The target is a CENP-V/GFA domain-containing protein from Vibrio.

Target sequence: MANTGKCLCGNVSLTVESVTGEVLACHCQSCRRWASGAFMPFNAGESIALDGVDSIKIHQSSDHGERAFCSNCGSSLYFFYKPDSTYMVSTGLFEDTSSFSLTKQIFTEEKPSFYELS

Starting nanobody (VHH) binder, numbered sequentially along the chain: DVQLVESGGGSVQAGGSLRLSCAASGKTSGLKTMGWFRQAPGKEREGVAAGLRNYDKTYYADSVKGRFTVSLDNAENTVYLQMNSLKPEDTALYYCAAAEKYVLGGLPQGLYDYWGQGTQVTVSS

Structure prediction before any mutation:
Amino acid sequence: MANTGKCLCGNVSLTVESVTGEVLACHCQSCRRWASGAFMPFNAGESIALDGVDSIKIHQSSDHGERAFCSNCGSSLYFFYKPDSTYMVSTGLFEDTSSFSLTKQIFTEEKPSFYELS
Amino acid sequence: DVQLVESGGGSVQAGGSLRLSCAASGKTSGLKTMGWFRQAPGKEREGVAAGLRNYDKTYYADSVKGRFTVSLDNAENTVYLQMNSLKPEDTALYYCAAAEKYVLGGLPQGLYDYWGQGTQVTVSS
């Protein structure tokens, strides 16, 4: 099947050229406010393909970053890092997670003590 | 079913200009991205330029920025590539491509659905 994920309501689909399987957990406060936990994307590189764009909203969360989400169901879609032009795509969009492995954690100094990731 | 037909290729001396056109026909109402790729002899096909339909957003390979301009005519379902200040390194078979999704970033060929047969551009020194 294609490297295509969908939001919760199905209005948005997101296709990547390849799924790398290496998942990052970001513990910064912005990601925790957005995801209610670590935001756990994979690096999709500099290009993605989108359908259902009438249901996509983009929030400029900083000078360096944009957060896209579904306007109908709220699903996080991606964080776009402007300096590298990199799409960090939400793993939650994909039904088959068998190739995903958590390989990196960032902003661990901002991680609250109530949870741990191994 | 979508067909893409390129035209405007040819031979030109270095420093010259060419304008490529690509007309889309068939079920074109779903096309959201159109772009240009090229393949030089012995090299892999690479993205050159692309544009998003109904958005003012275009993408260019670093090697062509400032020299090439991509534009879309939504009424004619046509994408153009204006190529100025041509160099011998620009010699290649140029392909038109289109996608039924918005391809942000524009240049990876794996996200495009339809392809033309190509038009040859030859730039002599």
């Amino acid at each position: 099947m294609a490297n295509t994920g969908k939001c919760l309501c199905g209005n948005v689909s997101l296709t990547v050229e390849s799924v790398t399987g290496e998942v990052l957990a970001c513990h910064c406060q912005s990601c925790r406010r957005w995801a209610s936990g670590a935001f756990m994307p994979f690096n999709a590189g500099e290009s993605i393909a989108l359908d259902g764009v009438d249901s996509i909203k983009i929030h400029q969360s900083s000078d360096h970053g944009e957060r896209a989400f579904c306007s109908n169901c709220g699903s996080s879609l991606y964080f776009f890092y402007k300096p590298d032009s990199t799409y960090m795509v939400s793993t939650g969009l994909f039904e088959d997670t068998s190739s995903f492995s958590l390989t990196k954690q960032i902003f661990t100094e901002e991680k609250p003590s109530f949870y741990e990731l191994s | 079913d979508v067909q893409l037909v390129e035209s405007g290729g040819g031979s030109v001396q270095a420093g010259g200009s060419l304008r490529l056109s690509c007309a889309a026909s068939g079920k074109t109402s779903g096309l959201k991205t159109m772009g240009w790729f090229r393949q030089a002899p012995g090299k892999e096909r690479e993205g050159v330029a692309a544009g998003l339909r109904n958005y003012d957003k275009t993408y260019y390979a670093d090697s062509v920025k400032g020299r090439f301009t991509v534009s879309l005519d939504n009424a004619e379902n046509t994408v153009y590539l204006q190529m100025n200040s041509l160099k011998p390194e620009d010699t290649a078979l140029y392909y038109c491509a289109a996608a039924e999704k918005y391809v942000l970033g524009g240049l990876p060929q794996g996200l495009y659905d339809y392809w033309g047969q190509g038009t040859q551009v030859t730039v002599s020194s």

All structures and binding changes come from a prediction model's assessment of each variant's interface, not from measurement.

## Mutant 1

Swapping P to L at position 108, in the binder's CDR3, leaves predicted binding about the same. Proline rests against target S47, and leucine keeps that contact while also reaching E17. The added contact brings no clear benefit, so the starting sequence remains the working design.

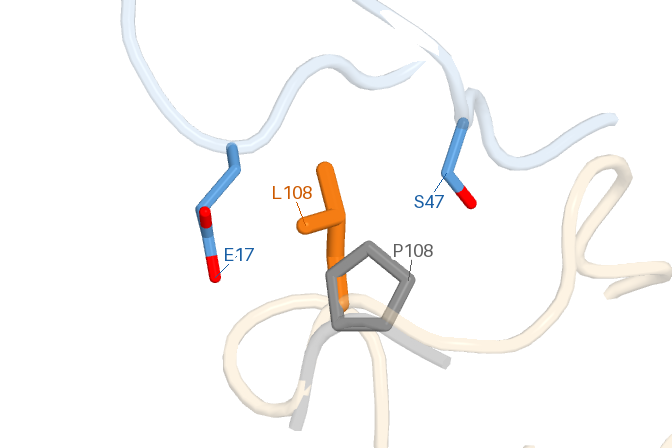
P to L at position 108 beside target E17 and S47, with the old side chain gray, the new one orange and target residues blue. The close-ups each come from a single predicted structure, whose polar contacts are dashed; the description keeps to bonds found in a majority of the models.

## Mutant 2

With L to Q at CDR3 position 104, predicted binding is much weaker. Leucine lies against target I48, L50 and Y87, and its backbone hydrogen-bonds to S47 and the I48 backbone. Glutamine retains only the I48 bond and the L50 contact. A polar amide probably suits this hydrophobic patch poorly, and L104 stays.

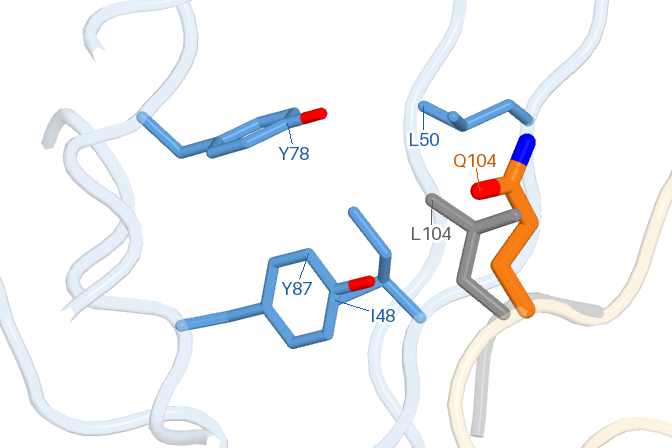
L to Q at position 104, with target I48, L50, Y78 and Y87.

## Mutant 3

L to E at CDR3 position 111 is predicted to impair binding severely. Leucine nestles among target T15, V16, E17, S47, I48 and A49. With glutamate, no reliable bound arrangement emerges, so its contacts cannot be described. Burying a negative charge near target E17 is a plausible cause, and the swap is dropped.

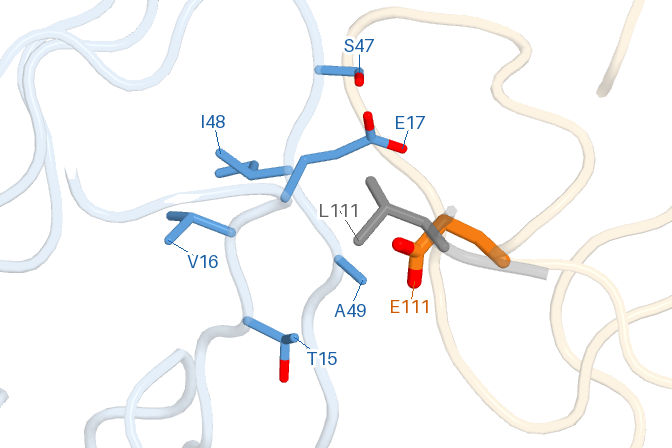
L to E at position 111, with target T15 to E17 and S47 to A49.

## Mutant 4

Predicted binding is also far weaker for L to V at position 111. Whereas leucine spans target T15 to E17 and S47 to A49, valine meets only A49. Hydrophobicity alone appears insufficient when the side chain is too short to bridge both stretches. The working design is unchanged.

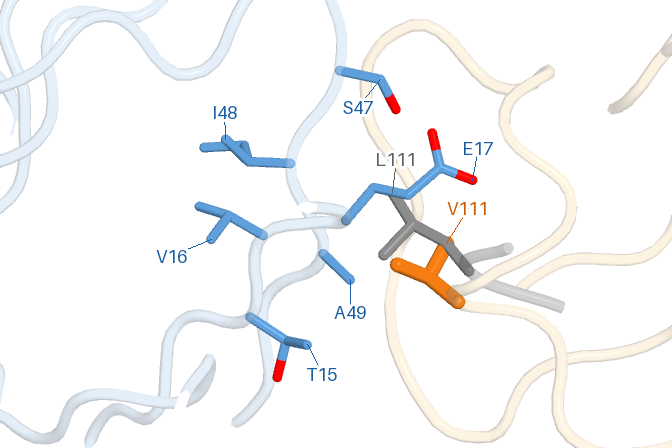
L to V at position 111, with target T15 to E17 and S47 to A49.

## Mutant 5

The swap of V to F at CDR3 position 103 greatly weakens predicted binding. Valine only grazes target S47, I48 and A49. Phenylalanine presses against S47 and I48, and binder Y55 gains a contact with target V53. However, binder K101 loses its contact with L50, L104 its backbone hydrogen bond to S47, and L111 its contact with S47. The bulky ring seems to unseat its neighbours, so valine is kept.

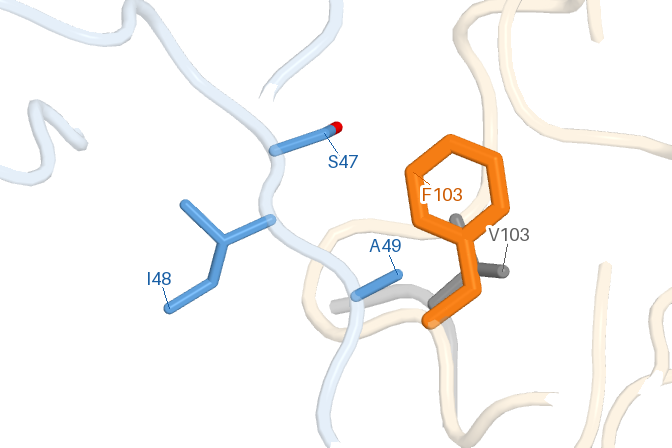
V to F at position 103, with target S47, I48 and A49.

## Mutant 6

G to H at CDR3 position 105 gives weaker predicted binding. Glycine makes little contact with target E46 and S47. Histidine lies against F80 and Y87, hydrogen-bonds to Y87 and adds a bond from its backbone to S47. These gains do not explain the decline, and the swap is set aside.

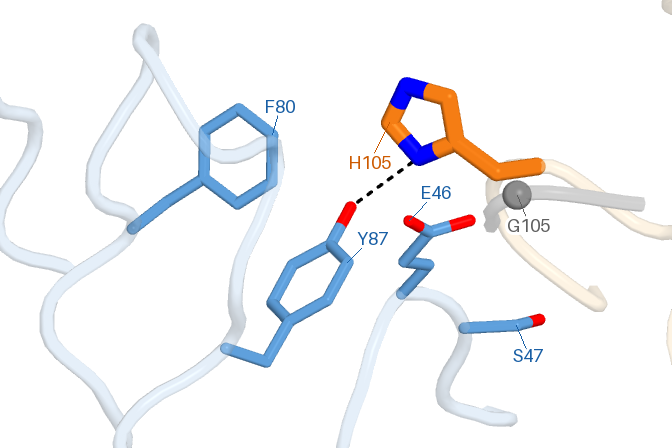
G to H at position 105, with target E46, S47, F80 and Y87.

## Mutant 7

G to S at position 105 is predicted to impair binding sharply. In place of glycine's marginal contacts, serine rests on target S47 and hydrogen-bonds to both S47 and the E46 backbone. Since even this small side chain is costly, the loop may need a backbone shape that glycine adopts most easily. G105 is retained.

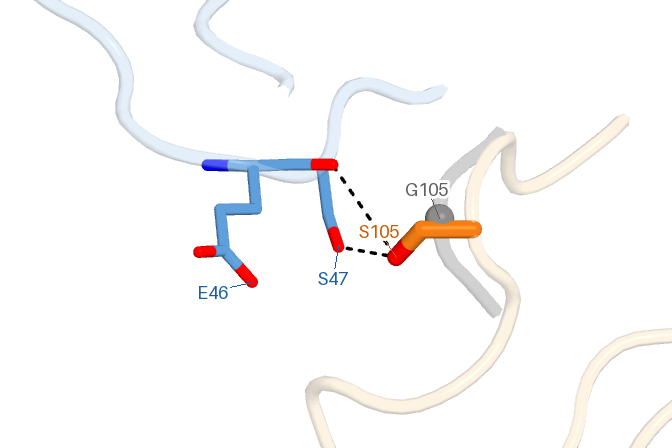
G to S at position 105, with target E46 and S47.

## Mutant 8

For L to H at position 104, predicted binding is weaker. Like glutamine, histidine keeps the backbone bond with target I48 and the contact with L50, but gives up the S47 bond and the packing against I48 and Y87. The shared losses suggest that this patch prefers a nonpolar side chain, and leucine remains.

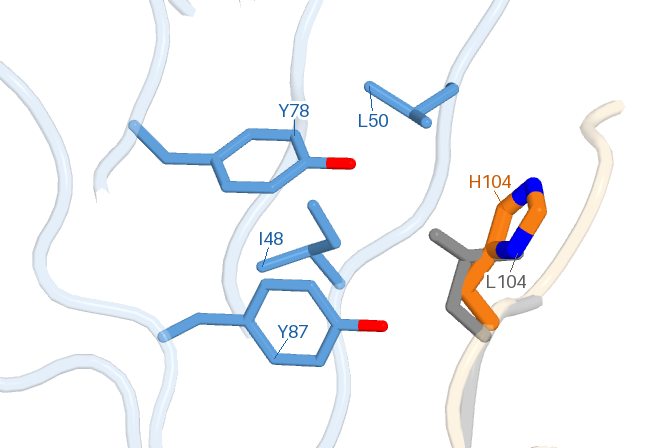
L to H at position 104, with target I48, L50, Y78 and Y87.

## Mutant 9

With L to F at position 111, predicted binding is stronger. Phenylalanine meets the same target residues as leucine, T15 to E17 and S47 to A49, and its broad nonpolar ring probably covers them more fully. The gain comes despite the loss of a hydrogen bond from the binder's G110 backbone to target E17. This mutant becomes the working design.

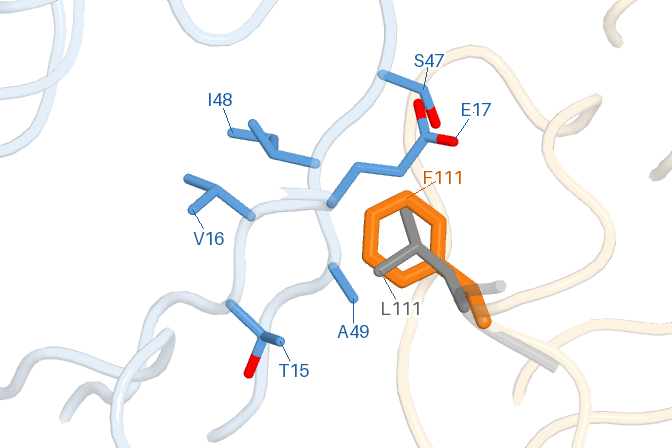
L to F at position 111, with target T15 to E17 and S47 to A49.

## Mutant 10

Y to L at CDR3 position 102 is predicted to improve binding. Both residues pair with target L50 through a backbone hydrogen bond and lean on V53. With leucine present, binder K32 in CDR1 also reaches V53. The smaller aliphatic side chain may suit this valine better and let CDR1 settle against it. L102 joins F111 in the working design.

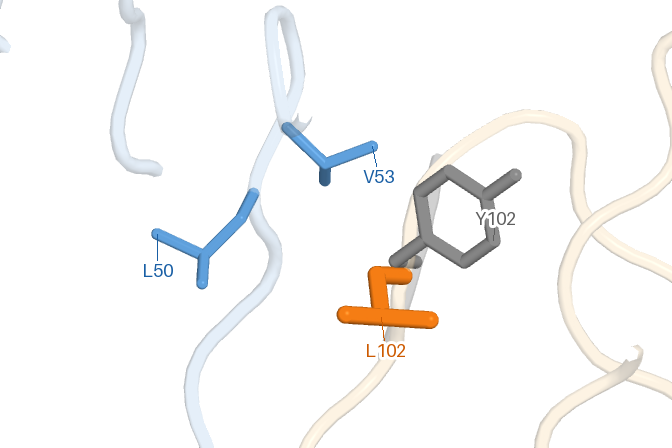
Y to L at position 102, with target L50 and V53.

## Mutant 11

Predicted binding is essentially unchanged by V to I at position 103. Isoleucine, like valine, only skims target S47, I48 and A49. The position seems to accept one extra carbon on a similarly branched side chain, in contrast to the phenylalanine ring. The working design keeps V103.

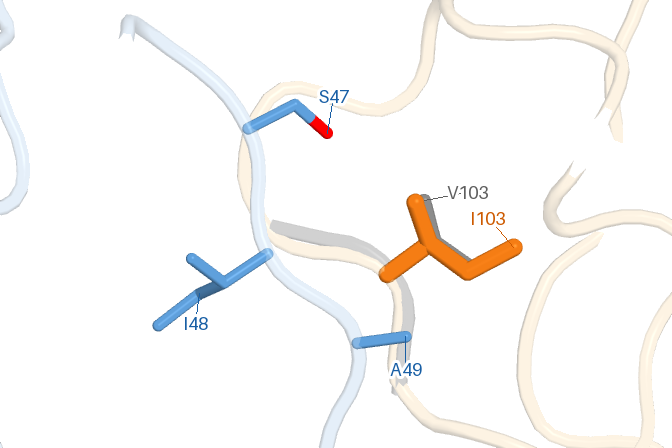
V to I at position 103, with target S47, I48 and A49.

## Mutant 12

Reverting F to L at position 111, now alongside L102, makes predicted binding much weaker. Leucine still meets target T15 to E17 and S47 to A49. Binder K32 regains a salt bridge with target D51, and G110 its backbone bond to E17, while K32 loses contact with V53 and P108 with E17. The restored polar bonds apparently cannot replace the ring's fuller packing, so F111 stays.

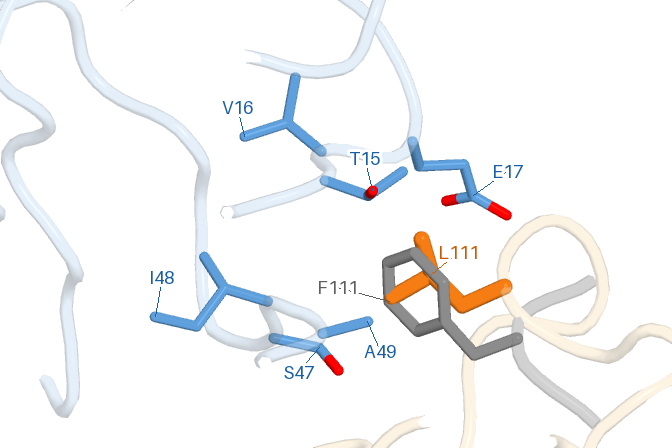
F to L at position 111, with target T15 to E17 and S47 to A49.

## Mutant 13

G to Q at position 105 is predicted to impair binding greatly. Glycine lies at the fringe of target E46, S47 and Y87, whereas glutamine settles against Y87. Histidine, serine and glutamine all add contacts yet fare worse, which is consistent with a backbone preference for glycine. The swap is not adopted.

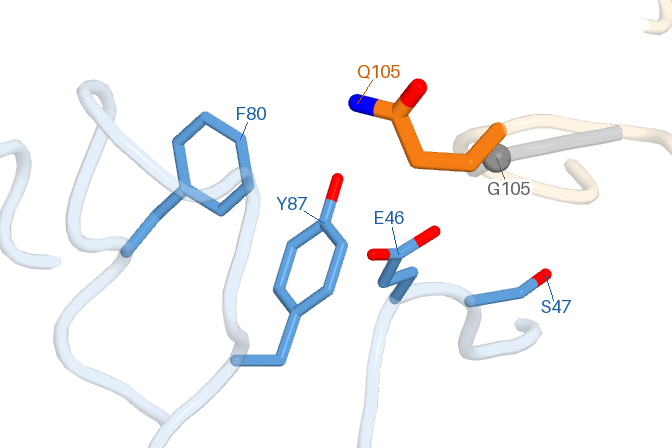
G to Q at position 105, with target E46, S47, F80 and Y87.

## Mutant 14

P to R at position 108 has no appreciable effect on predicted binding. In the working design, proline already contacts target E17 and S47. Arginine keeps both and forms a salt bridge with E17, while binder K32 loses its contact with target V53. That loss, or the cost of stripping water from the charges, may offset the bridge. Proline is retained.

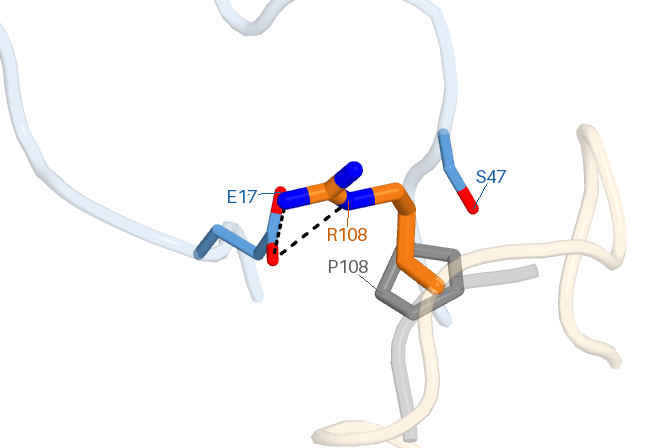
P to R at position 108, with target E17 and S47.

## Mutant 15

Predicted binding is far weaker with G to Y at CDR3 position 106. Glycine only brushes target S47. Tyrosine lies against E46, and its backbone hydrogen-bonds to S47 and the E46 backbone. The new contacts do not account for the result, which may instead reflect a reshaped loop. G106 stays.

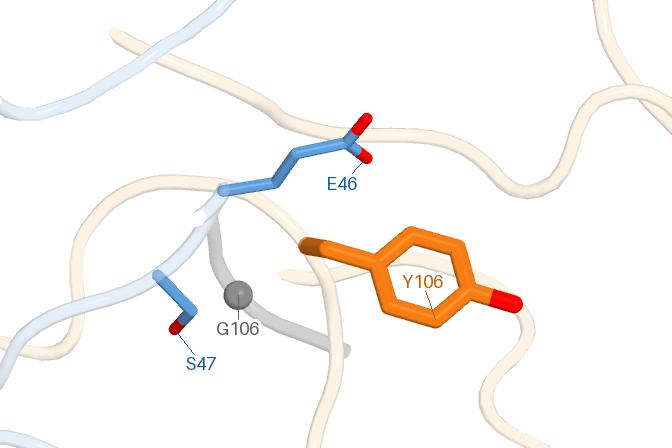
G to Y at position 106, with target E46 and S47 and the old binder superimposed on the new pose.

## Mutant 16

G to H at position 106 likewise weakens predicted binding substantially. Histidine replaces glycine's slight contact with target S47 with the same E46 packing and backbone bonds as tyrosine. Two different rings behaving alike suggest a cost from added bulk or from losing glycine's flexibility. The working design is unchanged.

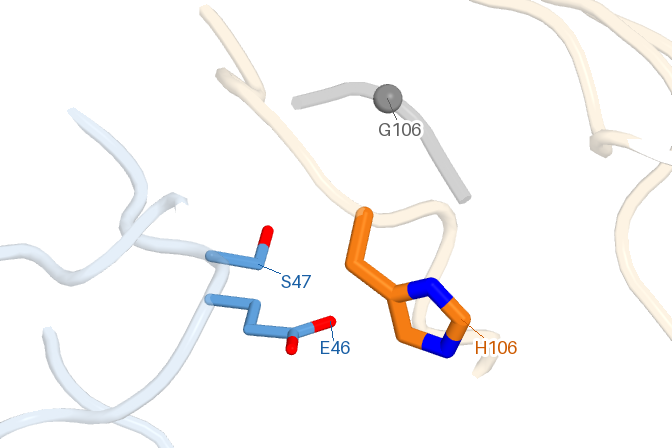
G to H at position 106, with target E46 and S47 and the old binder superimposed on the new pose.

## Mutant 17

F to Y at position 111 is predicted to impair binding. Tyrosine preserves phenylalanine's contacts with target T15 to E17 and S47 to A49, and adds hydrogen bonds to the backbones of E17 and S47. These may not repay the cost of removing its hydroxyl from water, or the hydroxyl may shift the ring. Phenylalanine is kept.

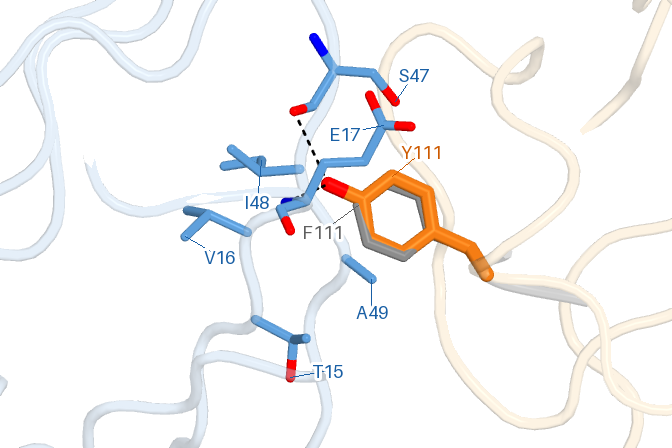
F to Y at position 111, with target T15 to E17 and S47 to A49.

## The final design

The best design carries Y to L at position 102 and L to F at position 111. Its predicted binding is much stronger than that of the starting nanobody, and its interface is modelled with confidence.

Final sequence: DVQLVESGGGSVQAGGSLRLSCAASGKTSGLKTMGWFRQAPGKEREGVAAGLRNYDKTYYADSVKGRFTVSLDNAENTVYLQMNSLKPEDTALYYCAAAEKLVLGGLPQGFYDYWGQGTQVTVSS

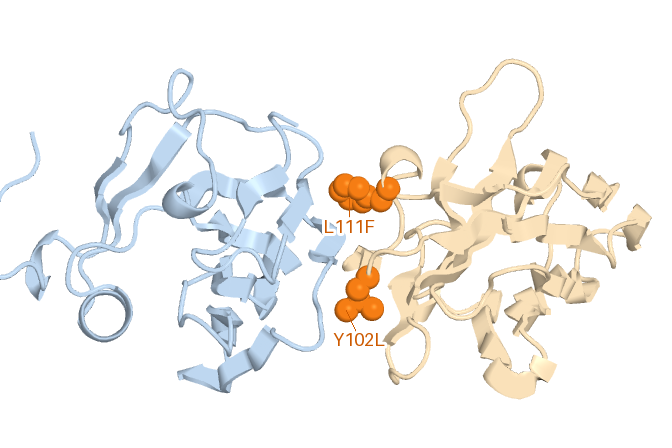
The final complex, with the target pale blue, the binder pale orange and side chains that differ from the start as orange spheres.

The predictions favor a CDR3 that pairs with the target's I48 to D51 strand through the backbones of binder positions 102 and 104, supported by nonpolar side chains. Position 111 does best with phenylalanine spanning target T15 to E17 and S47 to A49, and shorter, acidic or hydroxyl-bearing replacements are disfavored. Position 104 prefers leucine to glutamine or histidine against target I48, L50 and Y87, and position 102 prefers leucine to tyrosine beside V53. In the final model, binder K101 lies against target A49 and L50 and forms a salt bridge with D51, and binder K32 rests on V53, though neither lysine is varied here.

Around these anchors, the predictions favor keeping glycine at binder positions 105 and 106, and valine or isoleucine rather than phenylalanine at 103. Position 108 tolerates proline, leucine or arginine. Chasing extra hydrogen bonds or a salt bridge around target E17, E46 and S47 is best avoided, since no swap that adds them improves predicted binding.